Side-chain chemistry at the interface of a minibinder and a Paenibacillus coat protein

A binder for this site on the Paenibacillus coat protein had to meet different chemical demands at once. An exposed strand offered backbone hydrogen bonds, while a neighbouring helical surface mixed greasy leucines and methionines with lysine and histidine. The starting point was a 70-residue minibinder, and each round of mutations was made on, and compared with, the current lead. Nothing was tested at the bench, so all structures and changes in binding were predictions.

The target sequence was: MKPKVPAKKLVKGQAKKPAKSSMMQMKLNNLLKKHVRMSQQSSGNKSGQQGRSVIRSTGVLKKNPTIKEAQIDFMNRRSSEVTATILYINWDSNNPQLIATQSDIVPSNTLAQFSNPILDVEFHYEIVVIQSHTANVIVNYFGSDIVSAPQTGNVVLDRDLIPIKLL

The starting binder sequence was: NTIPLFTKKEMYDYIYGLEGIKEIKIEEKGGKEVEVDAYINDKELIRIIFKLRKKKNKFFIKQIQLIKIN

Co-folded model of the target and the binder:
Amino acid sequence: MKPKVPAKKLVKGQAKKPAKSSMMQMKLNNLLKKHVRMSQQSSGNKSGQQGRSVIRSTGVLKKNPTIKEAQIDFMNRRSSEVTATILYINWDSNNPQLIATQSDIVPSNTLAQFSNPILDVEFHYEIVVIQSHTANVIVNYFGSDIVSAPQTGNVVLDRDLIPIKLL
Amino acid sequence: NTIPLFTKKEMYDYIYGLEGIKEIKIEEKGGKEVEVDAYINDKELIRIIFKLRKKKNKFFIKQIQLIKIN
């Protein structure tokens, strides 16, 4: 974490106003959080059912400058379909910014590949996977260069993904 | 376990329900992509891209991506 330097001075005699870009970013984050909650809860939210999505994270990774894309290989070895939602999060500040979400329905015995550019990330990022099932589902993360070659230090295999709660 | 599905009208209602957007311009590209241009102020523009996928006469949101244009 970089030390913060107080550099700004408020204009004398004016009431403080929230920064417009900060307000817009907060509203966009709230939109994306709402979409993520809908993705977590939409599967059969009938009374009494215990089907819950599992949320796992790479943790916050230090970006290797050679990385252009974040890539997920999502392998469903189940006999039924699995839903997957991927979050790409910029942690260049302590107010994390969601870069994108991606969702798909992964058929039985199918590899689904997700990728998103992370060019605007300077220092730190996180990939979060929301999946309807974990048994017989293998998820591998690769930070990749421009020709999709995995980059050292930015690979997280399925057993190293960390269960988390969002919010 | 299902992803939320929307009719086209419900999708538009969801987009127009976003707070803080001063202007909305919607472009449908082949029926699979909806772009929303949002002005934060007179000089800043953010494009929100919703990529949609059709399932059983409805749509789910396959991707939400934010692009700063200014």

In the starting model, the binder's fourth strand paired with the target strand, with binder K62 and I64 forming backbone hydrogen bonds to target S103 and T101. Binder R53 and K62 both formed salt bridges with target D104. Binder Y14, L18, I40 and L66 lay against the helical surface.

Round 1 combined E19R, in a binder loop, with K62R, in the fourth strand, and computed binding went down. Binder E19 had only grazed target K27, whereas K62 had engaged target S103 and D104. The variant could not be placed reliably, so its contacts offered no explanation, and neither mutation could be singled out.

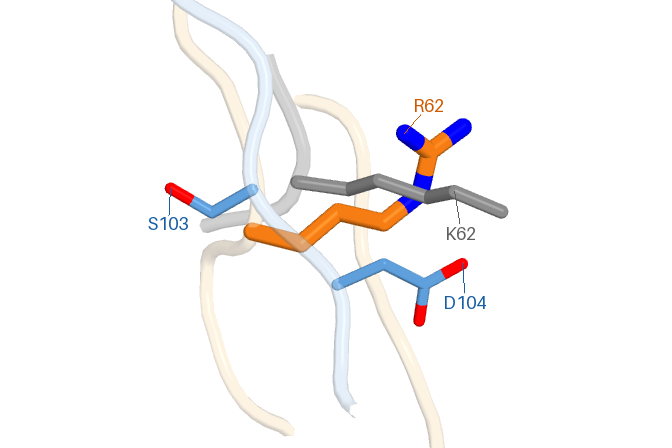
K62R near target S103 and D104, with the variant overlaid on the earlier pose, the old side chain in gray, the new one in orange and target residues in blue. Throughout, dashed lines are the polar contacts of just the one model drawn; only those that persist from model to model count as bonds in the text.

In round 2, N1K and L66F left computed binding about the same. At the binder's amino terminus, N1 had rested on target S132, while lysine merely brushed target E81. In the fourth strand, phenylalanine kept leucine's contact with target L28, reached target L31 and L98, and formed a backbone hydrogen bond with target I99. However, the binder shifted and lost packing on target T83, A100 and I105, which may have cancelled these gains.

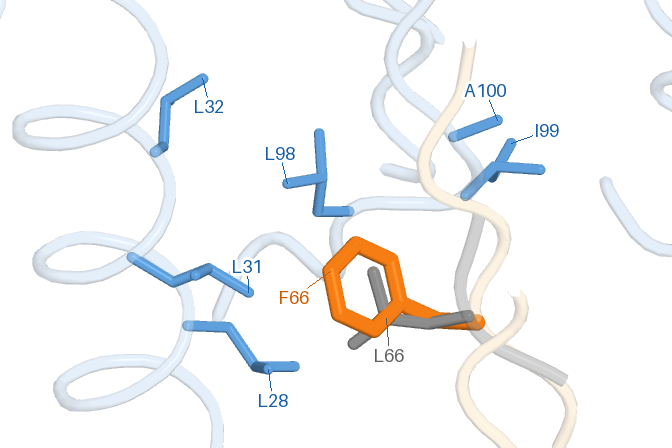
L66F among target L28, L31, L98 and I99.

Computed binding fell in round 3 with Y14L and R53E. Y14, in the binder's helix, had lain against target K34 and M38, and R53, in its third strand, had paired with target D104. No dependable arrangement emerged for the variant. Placing a carboxylate near an aspartate was a plausible cost, but so was losing the aromatic ring.

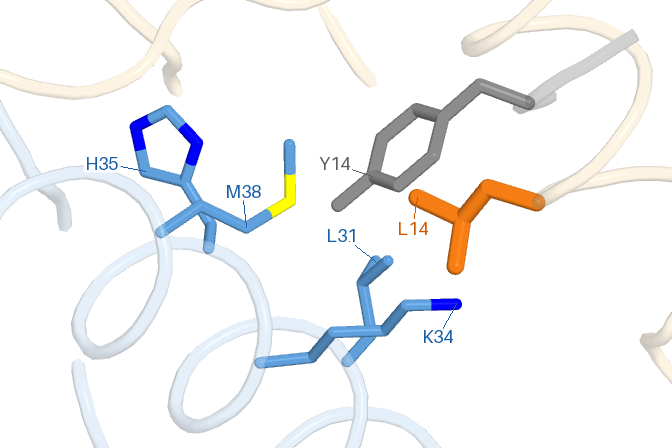
Y14L overlaid on the earlier pose, near target L31, K34, H35 and M38.

Round 4 tested Q65H alone, and computed binding went down. This fourth-strand glutamine had packed against target A100. A stiffer imidazole ring may have fitted less well there, although the variant's placement was too uncertain to show it.

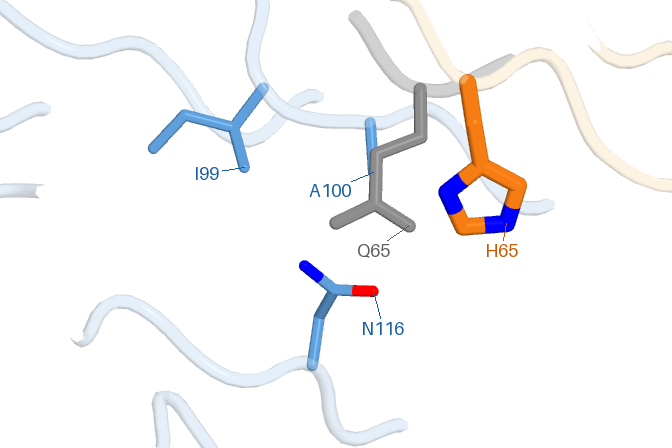
Q65H beside target I99, A100 and N116.

The charge reversal E44K, in round 5, made little difference to computed binding. Neither residue at this third-strand position held a consistent contact with the target. The binder nevertheless moved, bringing its Y14 onto target H35 and its I61 onto target M38, while its I3 and P4 lost packing. The exchange appeared roughly even.

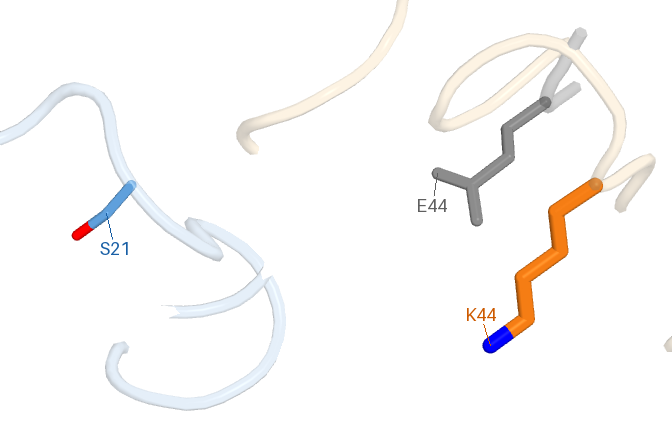
E44K shown with target S21.

Round 6 paired K62R with I64A and lowered computed binding. Both positions had belonged to the backbone pairing with target S103 and T101, and the variant had no trustworthy pose. Either substitution could in principle have preserved backbone hydrogen bonds, so the cause remained unresolved.

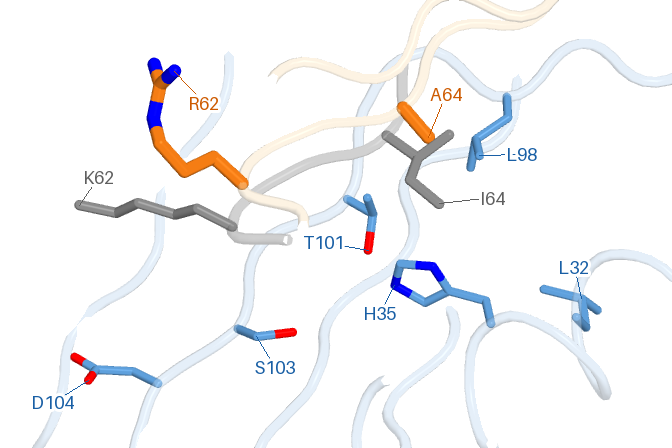
I64A and K62R near target H35, T101, S103 and D104.

With L18I and E19T in round 7, computed binding also dropped. In this binder loop, L18 had rested on target L31 and E19 had lightly touched target K27. Both replacements branch close to the backbone and might have strained the loop, but no reliable complex was available to support that inference. The starting design remained the current lead.

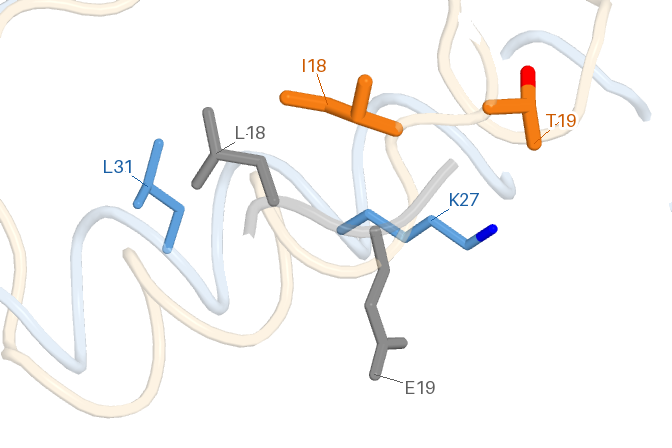
L18I and E19T overlaid on the earlier pose, beside target K27 and L31.

Round 8 introduced I64A and L66P in the fourth strand, and computed binding went up sharply. A64 retained the backbone hydrogen bond to target T101, while P66 touched target M24 as well as L28. The binder settled differently, with its P4 against target H35, its I46 against target K27 and its E19 in a backbone hydrogen bond to that same lysine. It gave up the salt bridge from R53 to target D104, along with packing by I3 on target D104 and K55 on target I105.

The more compact side chains may have allowed a better seat against the helical surface. Neither could take the credit alone, since L66P was never isolated and I64A had accompanied a decline in round 6. The double mutant became the current lead.

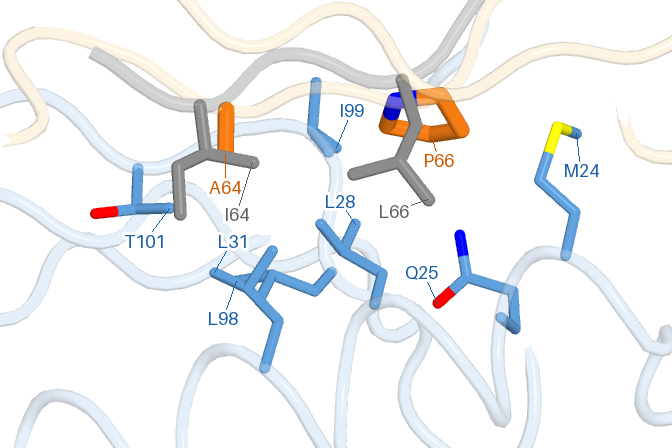
I64A and L66P facing target M24, L28, L31 and T101.

In round 9, K62R by itself left computed binding essentially unchanged. In the current lead, K62 kept its backbone pairing with target S103 but no longer formed a salt bridge with target D104. Arginine preserved the pairing and added a hydrogen bond to the backbone of S103, without evident benefit. Because the pose had changed, this tolerance did not establish that K62R had been harmless in rounds 1 and 6.

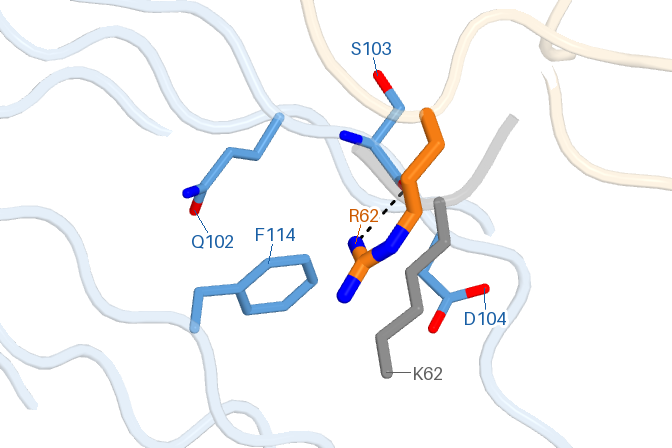
K62R alongside target Q102, S103 and D104.

Computed binding held steady with T2D in round 10. Threonine, in the binder's amino-terminal loop, had made a backbone hydrogen bond to target S39, whereas aspartate only skimmed target M38, S39, S42 and T83. That bond therefore seemed to contribute little.

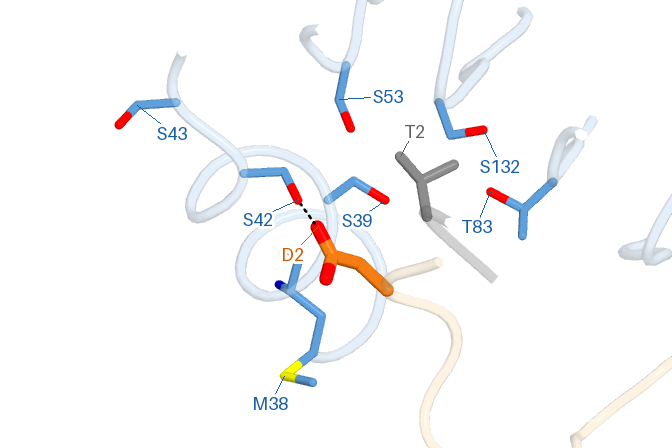
T2D among target M38, S39, S42 and T83.

Round 11 brought E19L and K62Q, and computed binding went down. The backbone hydrogen bonds from these positions to target K27 and S103 both survived, so the contacts did not explain the decline. Each mutation removed a charge near an oppositely charged target residue, K27 or D104, which made weaker long-range attraction a possible cause.

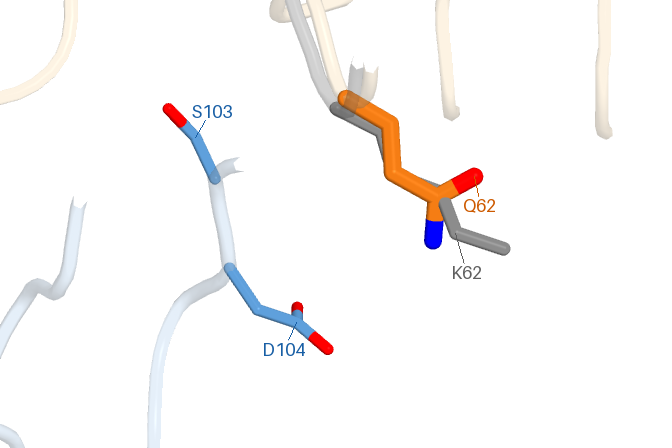
K62Q next to target S103 and D104.

Q63N and A64S, in round 12, had no appreciable effect on computed binding. Binder Q63 had packed against target Q102 and hydrogen-bonded to it, but the shorter asparagine scarcely reached it. Serine kept the backbone pairing with target T101 and added a hydrogen bond to that residue. A loss and a gain along the strand may have balanced, or both may have been minor.

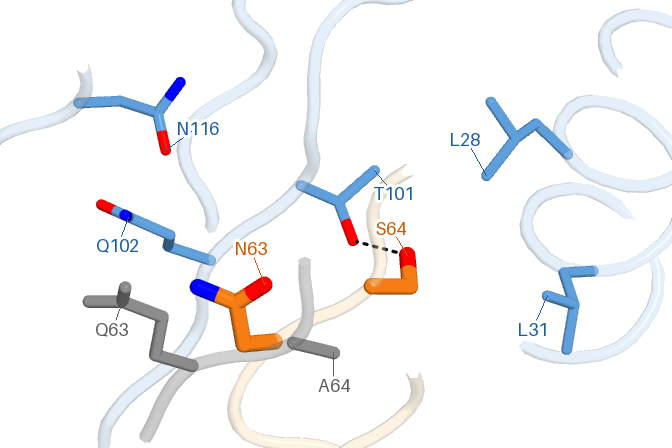
Q63N and A64S near target L28, L31, T101 and Q102.

Round 13 combined P4S with F60Y, and computed binding again stayed level. In the amino-terminal loop, serine kept proline's contact with target M38 but not with H35. In the fourth strand, tyrosine remained against target I105 and hydrogen-bonded to target D104, where phenylalanine had simply packed. As the binder shifted, its T2 and I3 gained contacts with target T83 and S103, but its K51 lost a salt bridge to target D104, suggesting another even trade.

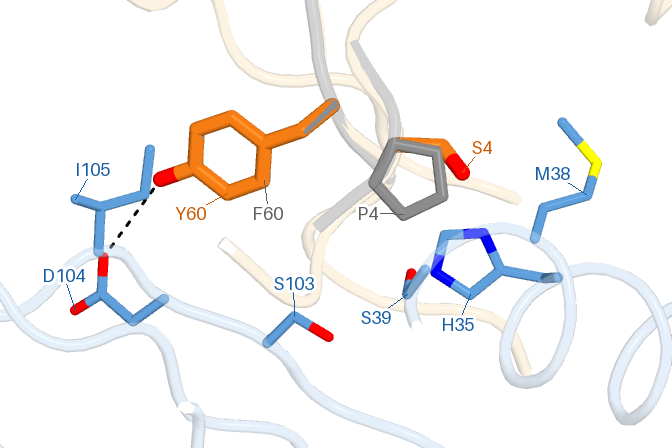
P4S and F60Y with target H35, M38, D104 and I105, the old binder overlaid on the new pose.

Trimming the second-strand side chain with I40V in round 14 left computed binding about where it was. Valine still lay against target M23 and M24 but no longer reached target K27, so the extra reach of isoleucine appeared dispensable.

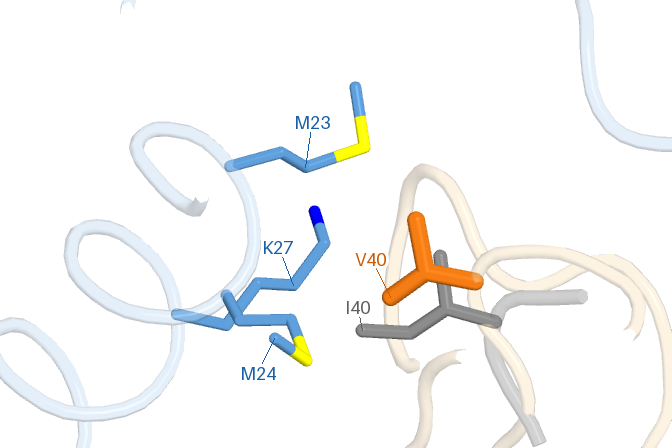
I40V against target M23, M24 and K27.

In round 15, E44D and K62Y sent computed binding down. Binder position 44, which now rested on target M24, kept that contact, and Y62 kept the backbone pairing with target S103. However, the salt bridge between binder K51 and target D104 disappeared. Its loss had been tolerated in round 13, so it was an incomplete explanation. As in round 11, the decline accompanied removal of the positive charge at position 62, though again with a second mutation present.

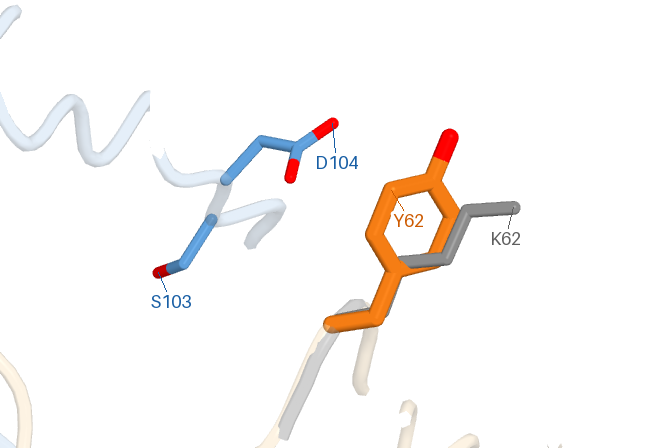
K62Y beside target S103 and D104.

Computed binding went up in round 16 with E19D and R53Y. Aspartate retained both the negative charge and the backbone hydrogen bond to target K27. Binder R53 had by now formed a salt bridge with target E81 and lain against target I105, whereas tyrosine hydrogen-bonded to E81 and packed against both residues. A ring tipped with a hydroxyl plausibly suited this partly greasy, partly acidic patch, although the contribution of E19D could not be separated. Both mutations were carried into the current lead.

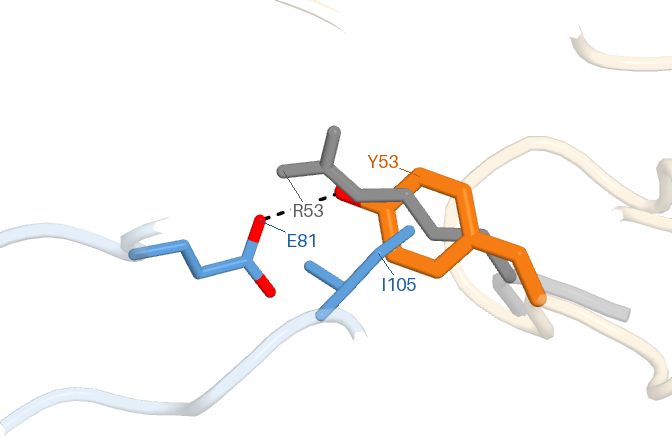
R53Y with target E81 and I105.

Round 17 revisited T2D on this background, and computed binding was much the same. Threonine had only brushed target M38, S39 and T83, while aspartate formed a hydrogen bond to target S53. The new bond may have done no more than repay the cost of taking water from the carboxylate.

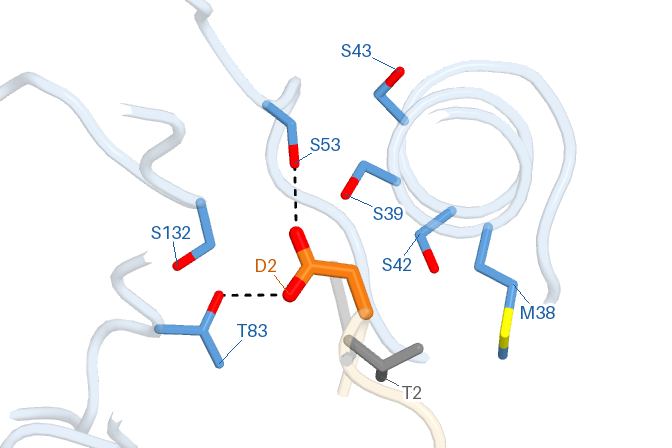
T2D near target M38, S39, S53 and T83.

P4E, alone in round 18, raised computed binding. Proline had lain against target H35 and M38, whereas glutamate packed on H35 and formed a backbone-to-backbone hydrogen bond with it. Elsewhere, binder A64 gained contact with target L31 as binder Y14 lost it. Proline lacks an amide hydrogen, so replacing it may have freed the loop to pair with the target. Yet serine had brought no such bond or gain in round 13, suggesting that the glutamate side chain or the surrounding sequence also mattered. P4E joined the current lead.

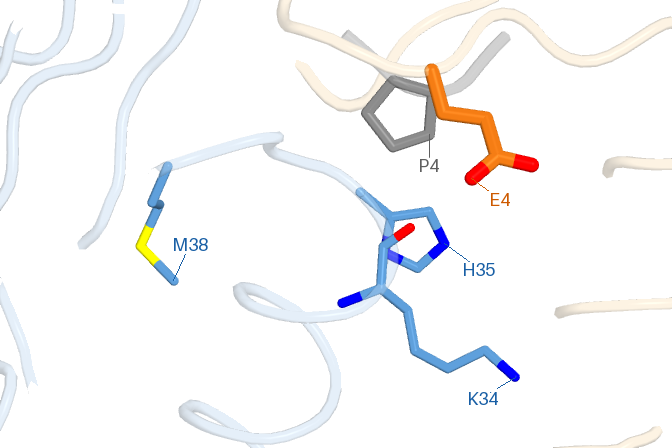
P4E beside target K34, H35 and M38.

Round 19 introduced Q63F and A64F, and computed binding fell steeply. Binder Q63 had engaged target Q102, and A64 had touched target L31 while pairing with target T101. Neither phenylalanine held a lasting contact. The binder was displaced, and its E4 and I40 lost their hold on target H35 and K27, respectively. Adjacent bulky rings were probably too much for this closely seated strand, although their separate effects were unknown.

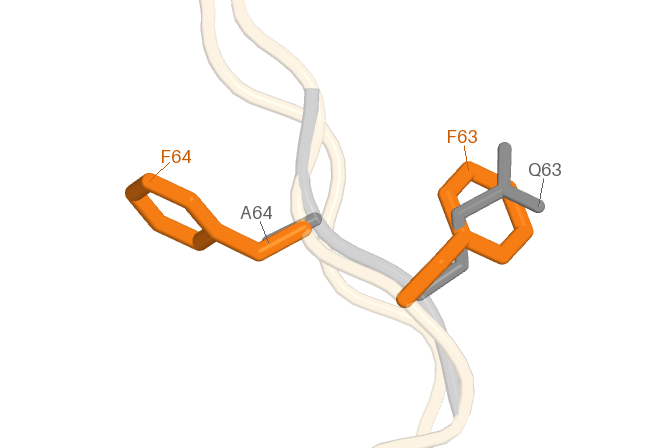
Q63F and A64F, with the old binder overlaid on the new pose.

The best design overall came from round 18 and carried P4E, E19D, R53Y, I64A and L66P. Its computed binding was far above that of the starting design, and its interface was predicted with confidence.

Its sequence was: NTIELFTKKEMYDYIYGLDGIKEIKIEEKGGKEVEVDAYINDKELIRIIFKLYKKKNKFFIKQAQPIKIN

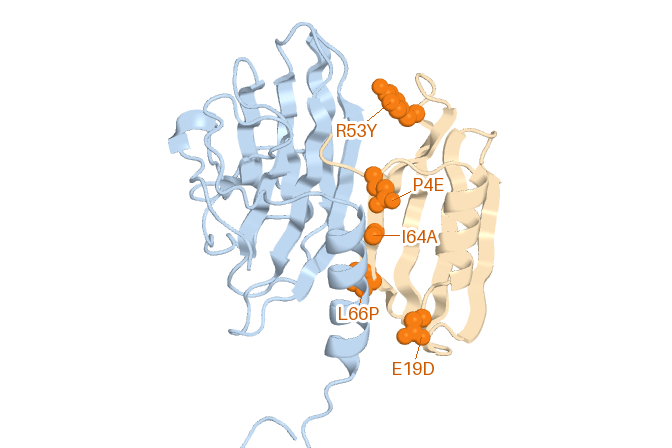
The whole final complex, with the target in pale blue, the binder in pale orange and the side chains that differ from the start as orange spheres.

Taken together, the predictions favored a binder whose fourth strand paired with target S103 and T101 through positions 62 and 64, with a small residue at 64, alanine or serine, combined with proline at 66. Nonpolar binder residues I40, I46, I48, I61 and P66 covered the helical surface around target M24, K27, L28 and L31. Around this core, the favored binder had glutamate at 4 against target H35, and tyrosine at 53 against target E81 and I105 together with aspartate at 19 near target K27. Binder K51 and F60 met target D104, and either lysine or arginine served at 62.

The predictions disfavored paired aromatic rings at binder positions 63 and 64 most strongly, and also histidine at 65 in the starting pose. Variants lacking the positive charge at 62 or the acid at 19 consistently had lower computed binding, although those changes were never tested alone. An added hydrogen bond was often not enough, and the largest predicted gain came when more compact side chains accompanied a new seating of the binder.